Designing a minibinder against a bacterial nucleotidyl transferase domain protein

Target sequence: MTVPVGKSLRPAIQRIADELKPEKIILFGSYAYGTPNSHSDVDLLVVLKTNTSLKERSWKVSRLLLPRPFPVDILVKTPKELETALRSGDFFLKEIMTRGKVLYERNK

Starting binder sequence: PPGPPMSVAQFSAIFDPILDKVDDAAAERMFNLVKAIDTSSELARNFQQGFMEANKRRYIRRHQ

Co-folded model of the target and the binder:
């Protein structure tokens, strides 16, 4: 973890936690288990109970990451969507759940 | 002396059109093979990370 991204990420995670009250926020990709560089995206999975569309939930999370000095990729899944995908053998989400770094978890 | 090893970005650009053509079952097989690569060398790390980046882009296009 580089110093600039590490310092910018924690306040953004706290804003998302405070405003949206997600179940979990998980870091994946190069910042979690690869070799990040200055051009690497910060990859986040946000597990959030919501009835809103995919576009709307992505916007809600994205606005709370402003201002951001680093590029970010965001996946937002509800707990039910995550459970269904894992049960169906979604290998991409399975990797995130096994190797990702939990940055925030509700009630922990 | 040979030039620098291929970058993550260069590998990713190679993998993008390949991954765009395959279904989820093939992508999973490729993922499991690439995940198992010994990454003691910079070339192997860049190869693996380039694949993982392209695979992430594929996933987002197809599943979000």
């Amino acid at each position: 973890m580089t110093v600039p991204v590490g310092k910018s990420l924690r306040p953004a995670i706290q804003r998302i936690a405070d405003e949206l009250k997600p179940e979990k926020i998980i870091l994946f990709g190069s910042y979690a288990y690869g070799t990040p560089n200055s051009h690497s995206d910060v990859d986040l999975l946000v597990v959030l109970k919501t009835n809103t569309s995919l576009k709307e939930r992505s916007w809600k999370v994205s606005r709370l990451l402003l201002p951001r000095p680093f590029p970010v990729d965001i996946l937002v899944k509800t707990p039910k969507e995550l459970e269904t995908a894992l049960r169906s053998g979604d290998f991409f989400l399975k990797e995130i759940m096994t190797r990702g770094k939990v940055l925030y978890e509700r009630n922990k | 002396p040979p030039g620098p090893p291929m970058s993550v970005a260069q590998f990713s650009a190679i993998f993008d059109p390949i991954l765009d053509k395959v279904d989820d079952a093939a992508a999973e097989r490729m993922f499991n093979l690439v995940k198992a690569i010994d990454t003691s060398s910079e070339l192997a790390r860049n190869f693996q990370q380039g694949f993982m980046e392209a695979n992430k882009r594929r996933y987002i296009r197809r599943h979000q």

The target is a bacterial polymerase nucleotidyl transferase domain-containing protein, and the binder has 64 residues. The site combines an acidic cluster (target D41, D43 and D73) with a hydrophobic surface (target L75, F91, F92 and L93). From binder helix 3, K56 reaches the acids and Y59 lies on the hydrophobic surface, while helix 2 covers target F91 and E95. All structures and binding effects here are computed and await experimental testing.

Each variant is made from the parent, the best design so far. Residues belong to the binder unless marked as the target's.

1. Predicted engagement of the target by the F31T/I60W variant wanes sharply. In the parent, F31 rests against target F91 and E95, while I60 has no steady contact. The variant cannot be placed reliably on the target. Threonine may be too small to cover the target's ring, or tryptophan too bulky for its position, and neither edit is kept.

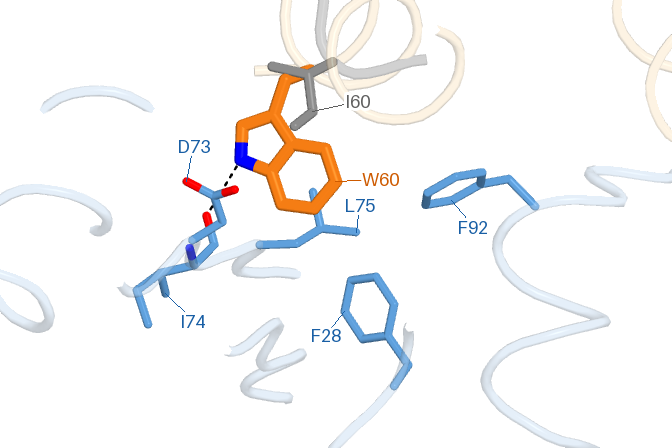
I60W near target D73, L75 and F92, with the old side chain gray, the new one orange and target residues blue. Each close-up shows one of several predicted models, with close polar atoms joined by dashes; the text follows the consensus of the predictions, so the two can differ.

2. Carrying E28V, K56N and I60W, the binder is predicted to bind much less readily. E28 had touched target F91, and K56 had formed salt bridges with the acidic cluster. No dependable binding geometry remains. Neutral asparagine cannot replace those bridges, which is a plausible cause, although the other edits may contribute. The parent stays.

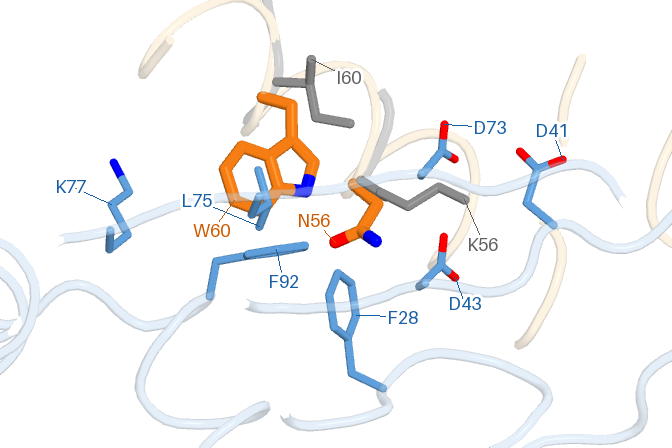
K56N and I60W, overlaid on the parent's pose, near target D41, D43 and D73.

3. Once E28L, Q49L and Y59I are made, the binder is expected to bind far more loosely. Q49 only grazed the target, but Y59 lay against target L75, D90, F92 and L93 and hydrogen-bonded to that aspartate. Isoleucine lacks both ring and hydroxyl, which may explain why no convincing complex emerges. The edits are dropped.

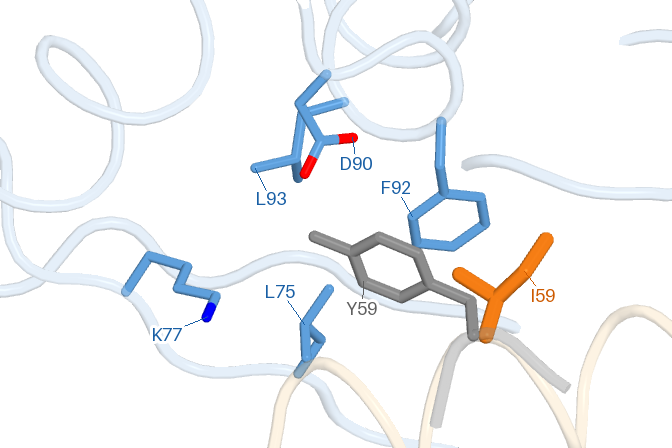
Y59I among target L75, D90, F92 and L93.

4. The R45T/N55L variant's predicted affinity, compared with the parent's, is higher. N55 only brushed target F91 and F92, whereas L55 packs against both, as suits a nonpolar side chain beside aromatic rings. This probably outweighs the loss of a backbone hydrogen bond from H63 to target K77. R45T, which gives up a faint contact with target T35, may also contribute. Both edits are carried forward.

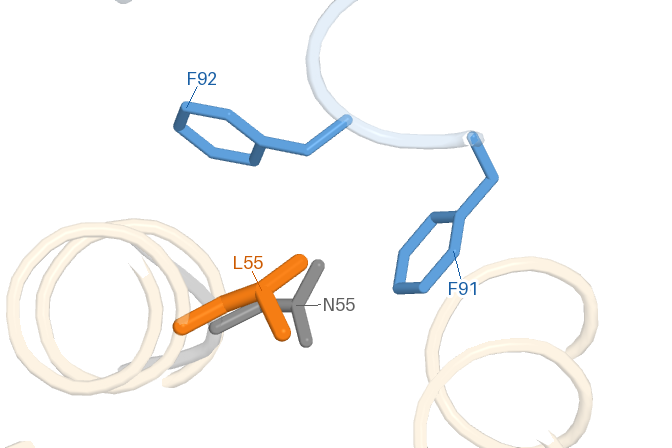
N55L beside target F91 and F92.

5. Modelled engagement by the Q49F/Q64M variant falls steeply. Q49 had hydrogen-bonded to the backbone of target T35, and Q64 to target S58 and the backbone of target I74. Their nonpolar replacements make only glancing contacts, and L55 loses its packing as well. The polar groups appear useful at one or both positions, and the parent is retained.

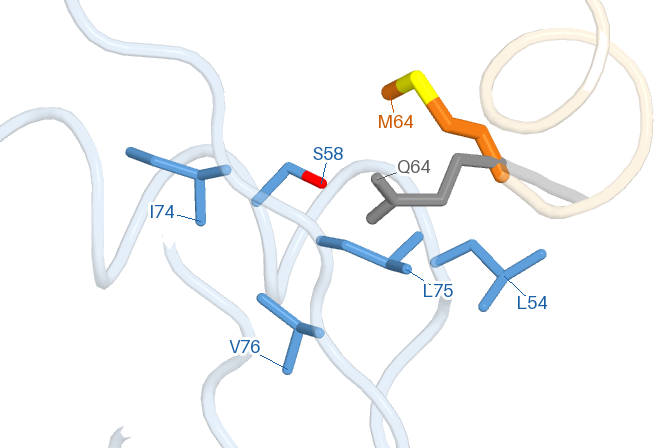
Q64M near target L54, S58, I74 and L75.

6. With Y59I and Q64T, the binder is predicted to bind much less readily. The edits remove the tyrosine's broad packing and shorten the side chain that reached target S58 and I74. As with the earlier variant containing Y59I, no reliable placement is found, which casts suspicion on that shared edit. Neither is kept.

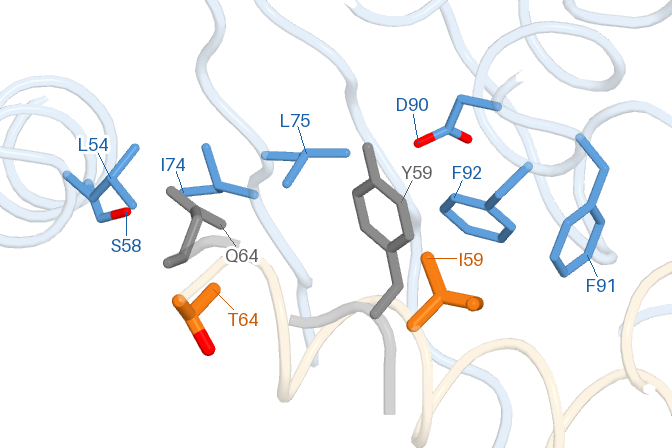
Y59I and Q64T near target S58, L75, D90 and F92.

7. Once A25E, Q49E and M52R are made, the binder is expected to bind more tightly. E49 keeps the hydrogen bond to the backbone of target T35, adds one to target S30, and packs against target G34 and T35. Carboxylates are good acceptors for hydroxyls and backbone amides. R52 reaches target G29 and Y33, where methionine had no steady contact, despite the nearby positive charge of target R99. T45 also settles against target T35, while E25 stays free. Fuller coverage of this loop probably explains the gain, and all three edits join the parent.

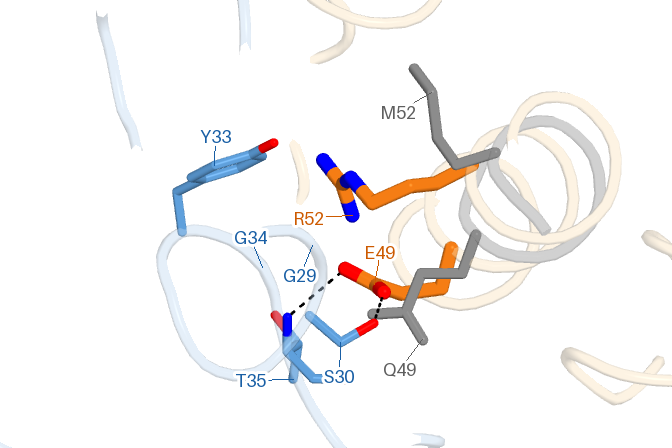
Q49E and M52R beside target G29, S30, Y33, G34 and T35.

8. The K35R/T45I/L55Y variant's computed affinity is far lower than the parent's. Position 35 trades its salt bridge with target E95 for contact with target F91, I45 leaves target T35, and Y55 retains only target F92. A27 and E28 also lose target F91. The larger tyrosine may displace helix 2, though the edits cannot be separated. New contacts elsewhere evidently do not compensate, and the parent stands.

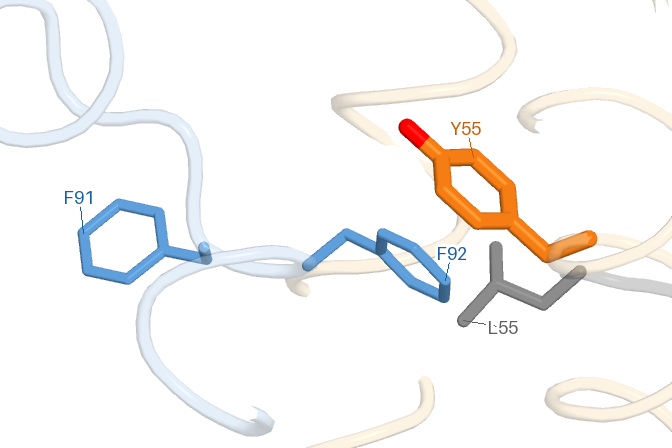
L55Y beside target F91 and F92.

9. Predicted engagement by the E28Q variant wanes. Both side chains lie against target F91, and Q64 even regains a hydrogen bond to the backbone of target I74, so the contacts do not explain the loss. Because the two residues are similar in shape, the negative charge may matter. E28 stays.

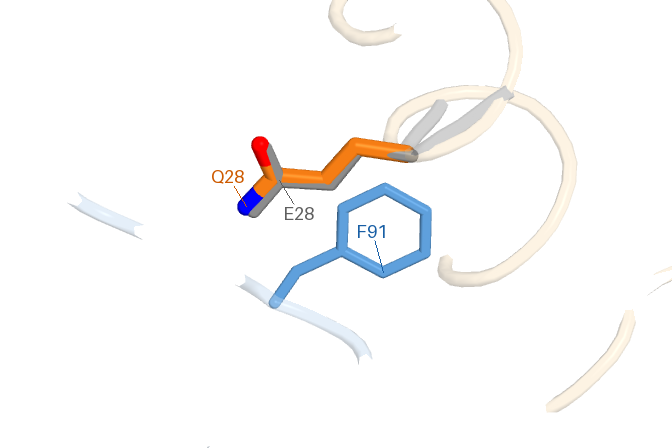
E28Q beside target F91.

10. Bearing I60V and Q64V, the binder is predicted to bind much less readily. Position 60 skims target L75 before and after, while position 64 goes from packing against that leucine to grazing it. Valine may be too short, but so small a change in contacts hardly accounts for so large a loss. Both edits are discarded.

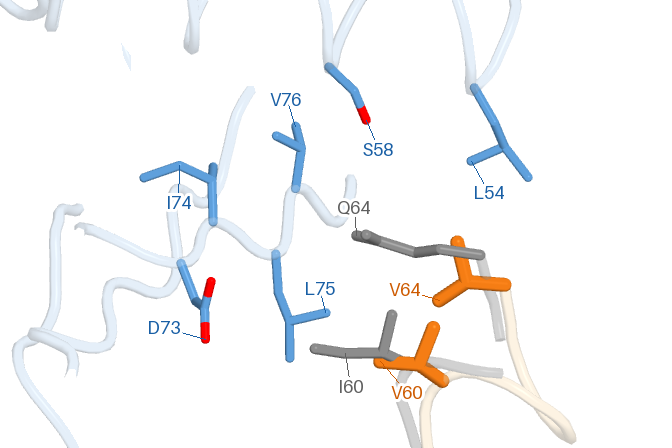
Q64V and I60V near target S58, I74 and L75.

11. Once F31Y, T45W and K56H are made, the binder is expected to bind far more loosely. The parent residues touched target F91, target T35 and the acidic cluster, respectively, and the variant has no well-defined position on the target. Histidine is shorter than lysine and mostly uncharged, so it probably serves the acids poorly, though the added bulk elsewhere could also interfere. The parent is unchanged.

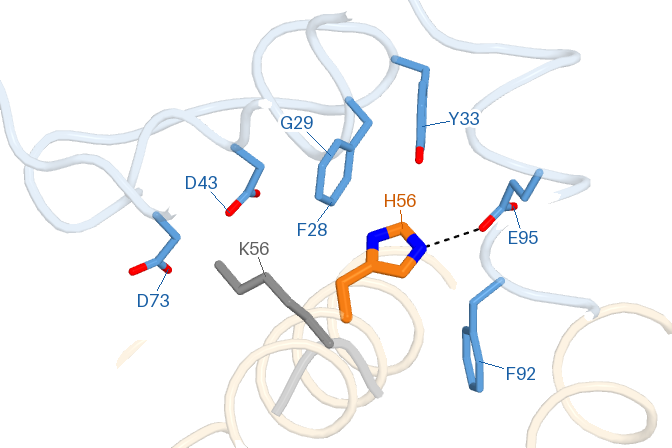
K56H near target D43, D73 and F92.

12. The P1Q/D23S/A26E variant's predicted affinity is about the same as the parent's. None of these positions holds a steady contact before or after, which fits their apparent tolerance. The edits are not carried forward.

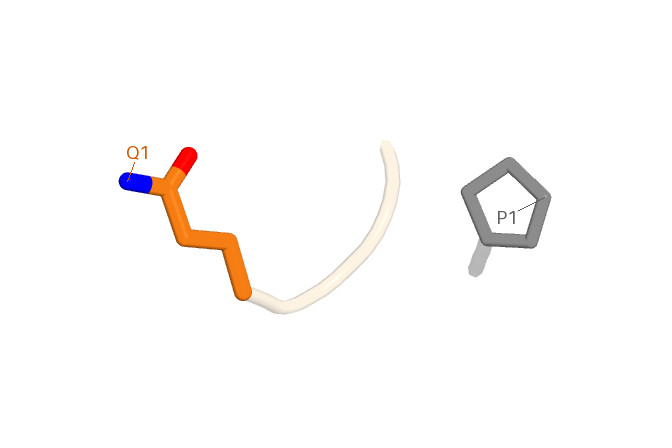
P1Q, with the parent overlaid on the new pose and no target residue close enough to draw.

13. Computed engagement by the E28K/E49A variant weakens. K28 still touches target F91, but A49 loses the hydrogen bonds to target S30 and T35. T45 and R52 also lose loop contacts, and R52 replaces K35 as the salt-bridge partner of target E95. E49 may anchor its neighbours, although the charge reversal at position 28 could share the blame. Neither edit is kept.

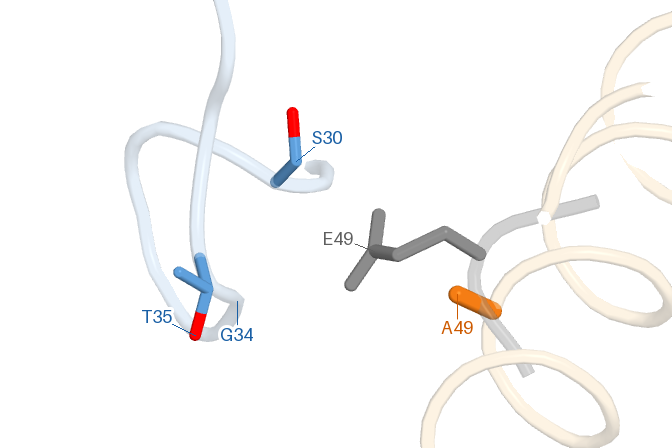
E49A beside target S30, G34 and T35.

14. With P5V, the binder is predicted to bind about as before. Neither proline nor valine makes a steady target contact from this loop near the N terminus. The parent keeps P5.

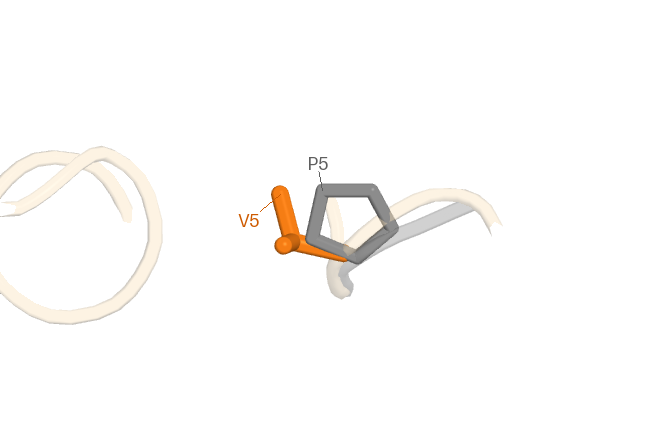
P5V, with no target residue close enough to draw.

15. Once E28M and R52F are made, the binder is expected to bind more loosely. M28 maintains contact with target F91, but F52 loses the arginine's contacts with target G29 and Y33, and E49 no longer packs against target G34 and T35. A rigid ring may follow this loop less well than a flexible chain, and the charge at position 28 is again missing. The parent stays.

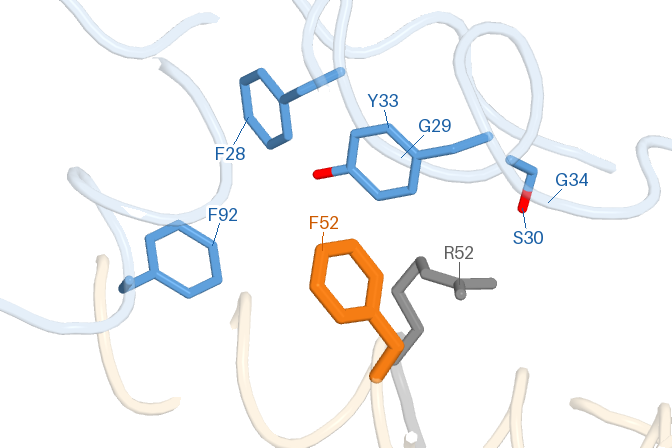
R52F near target G29, Y33 and G34.

16. The F31R/I60E variant's modelled affinity is far lower than the parent's. Charges replace hydrophobic side chains that lay against target F91 and near target L75, and no trustworthy complex results. The cost of shielding either charge from water is a possible cause. Both edits are dropped.

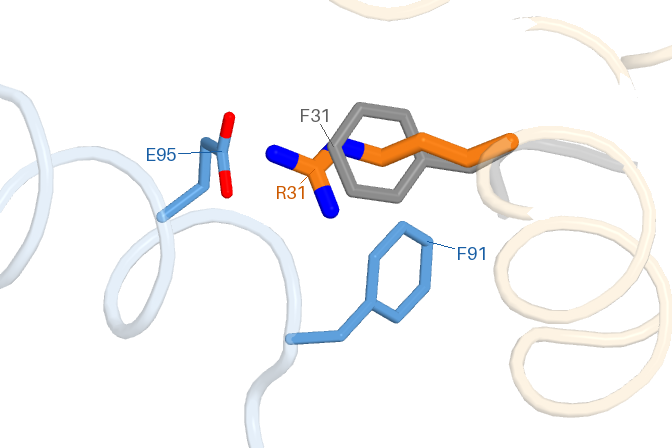
F31R, overlaid on the parent's pose, beside target F91 and E95.

17. Predicted engagement by the E28K/Y59E/I60V variant drops sharply. Positions 28 and 60 keep their contacts, but E59 retains only target F92 from the tyrosine's partners, and K35 loses its salt bridge. Glutamate probably covers the hydrophobic surface poorly and may be repelled by target D90, though its effect is not isolated. The parent is retained.

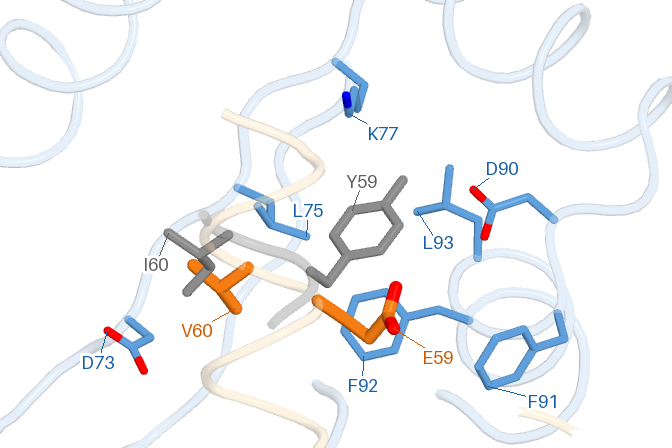
Y59E and I60V near target L75, D90, F92 and L93.

18. Carrying F31M, the binder is predicted to bind more readily. M31 touches target F91 and E95, just as phenylalanine did. Elsewhere, D24 now meets target F91, and Y59 gains packing and a hydrogen bond with target K77. Methionine is hydrophobic but flexible, and may let both helices settle more closely. The edit is kept.

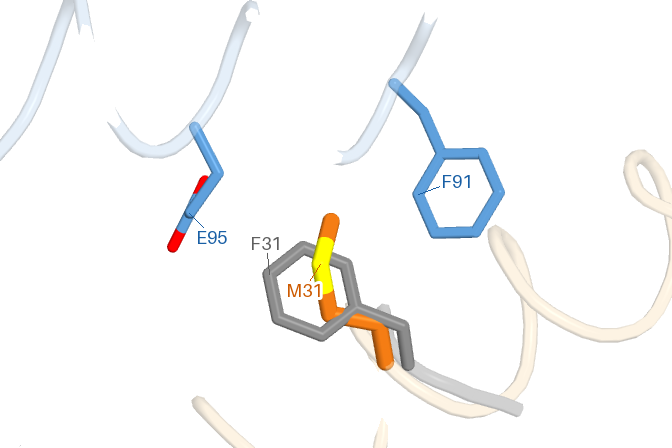
F31M beside target F91 and E95.

The best design overall carries A25E, F31M, R45T, Q49E, M52R and N55L. Its interface is modelled with confidence, and its predicted binding is far stronger than that of the starting binder.

Final binder sequence: PPGPPMSVAQFSAIFDPILDKVDDEAAERMMNLVKAIDTSSELATNFQEGFREALKRRYIRRHQ

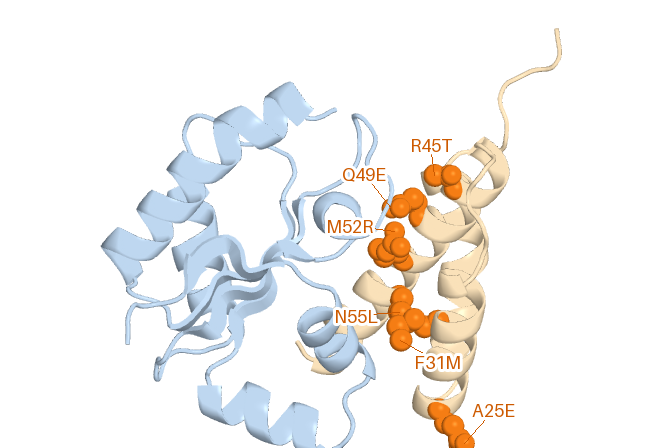
The final complex, with the target pale blue, the binder pale orange and side chains that differ from the start as orange spheres.

The predictions favor a binder that covers three neighbouring parts of this target. At the acidic cluster, they favor a long, positive side chain, K56. On the hydrophobic surface, they favor a ring with a hydroxyl at Y59 and nonpolar, nonaromatic side chains at M31 and L55, with D24, A27 and an acidic E28 around target F91 and K35 paired with target E95. Along target G29 to T35, they favor a hydrogen-bond acceptor at E49, flanked by a small T45 and a long R52.

Variants that remove K56 or Y59, put a polar or charged residue at position 31, or make position 49 nonpolar all fare worse in the predictions. So do those that replace I60 or Q64, although neither has a steady contact in the final model. Among the interface edits, only F31M and E28Q are tested alone, so the other preferences are inferences from combined edits and their contacts.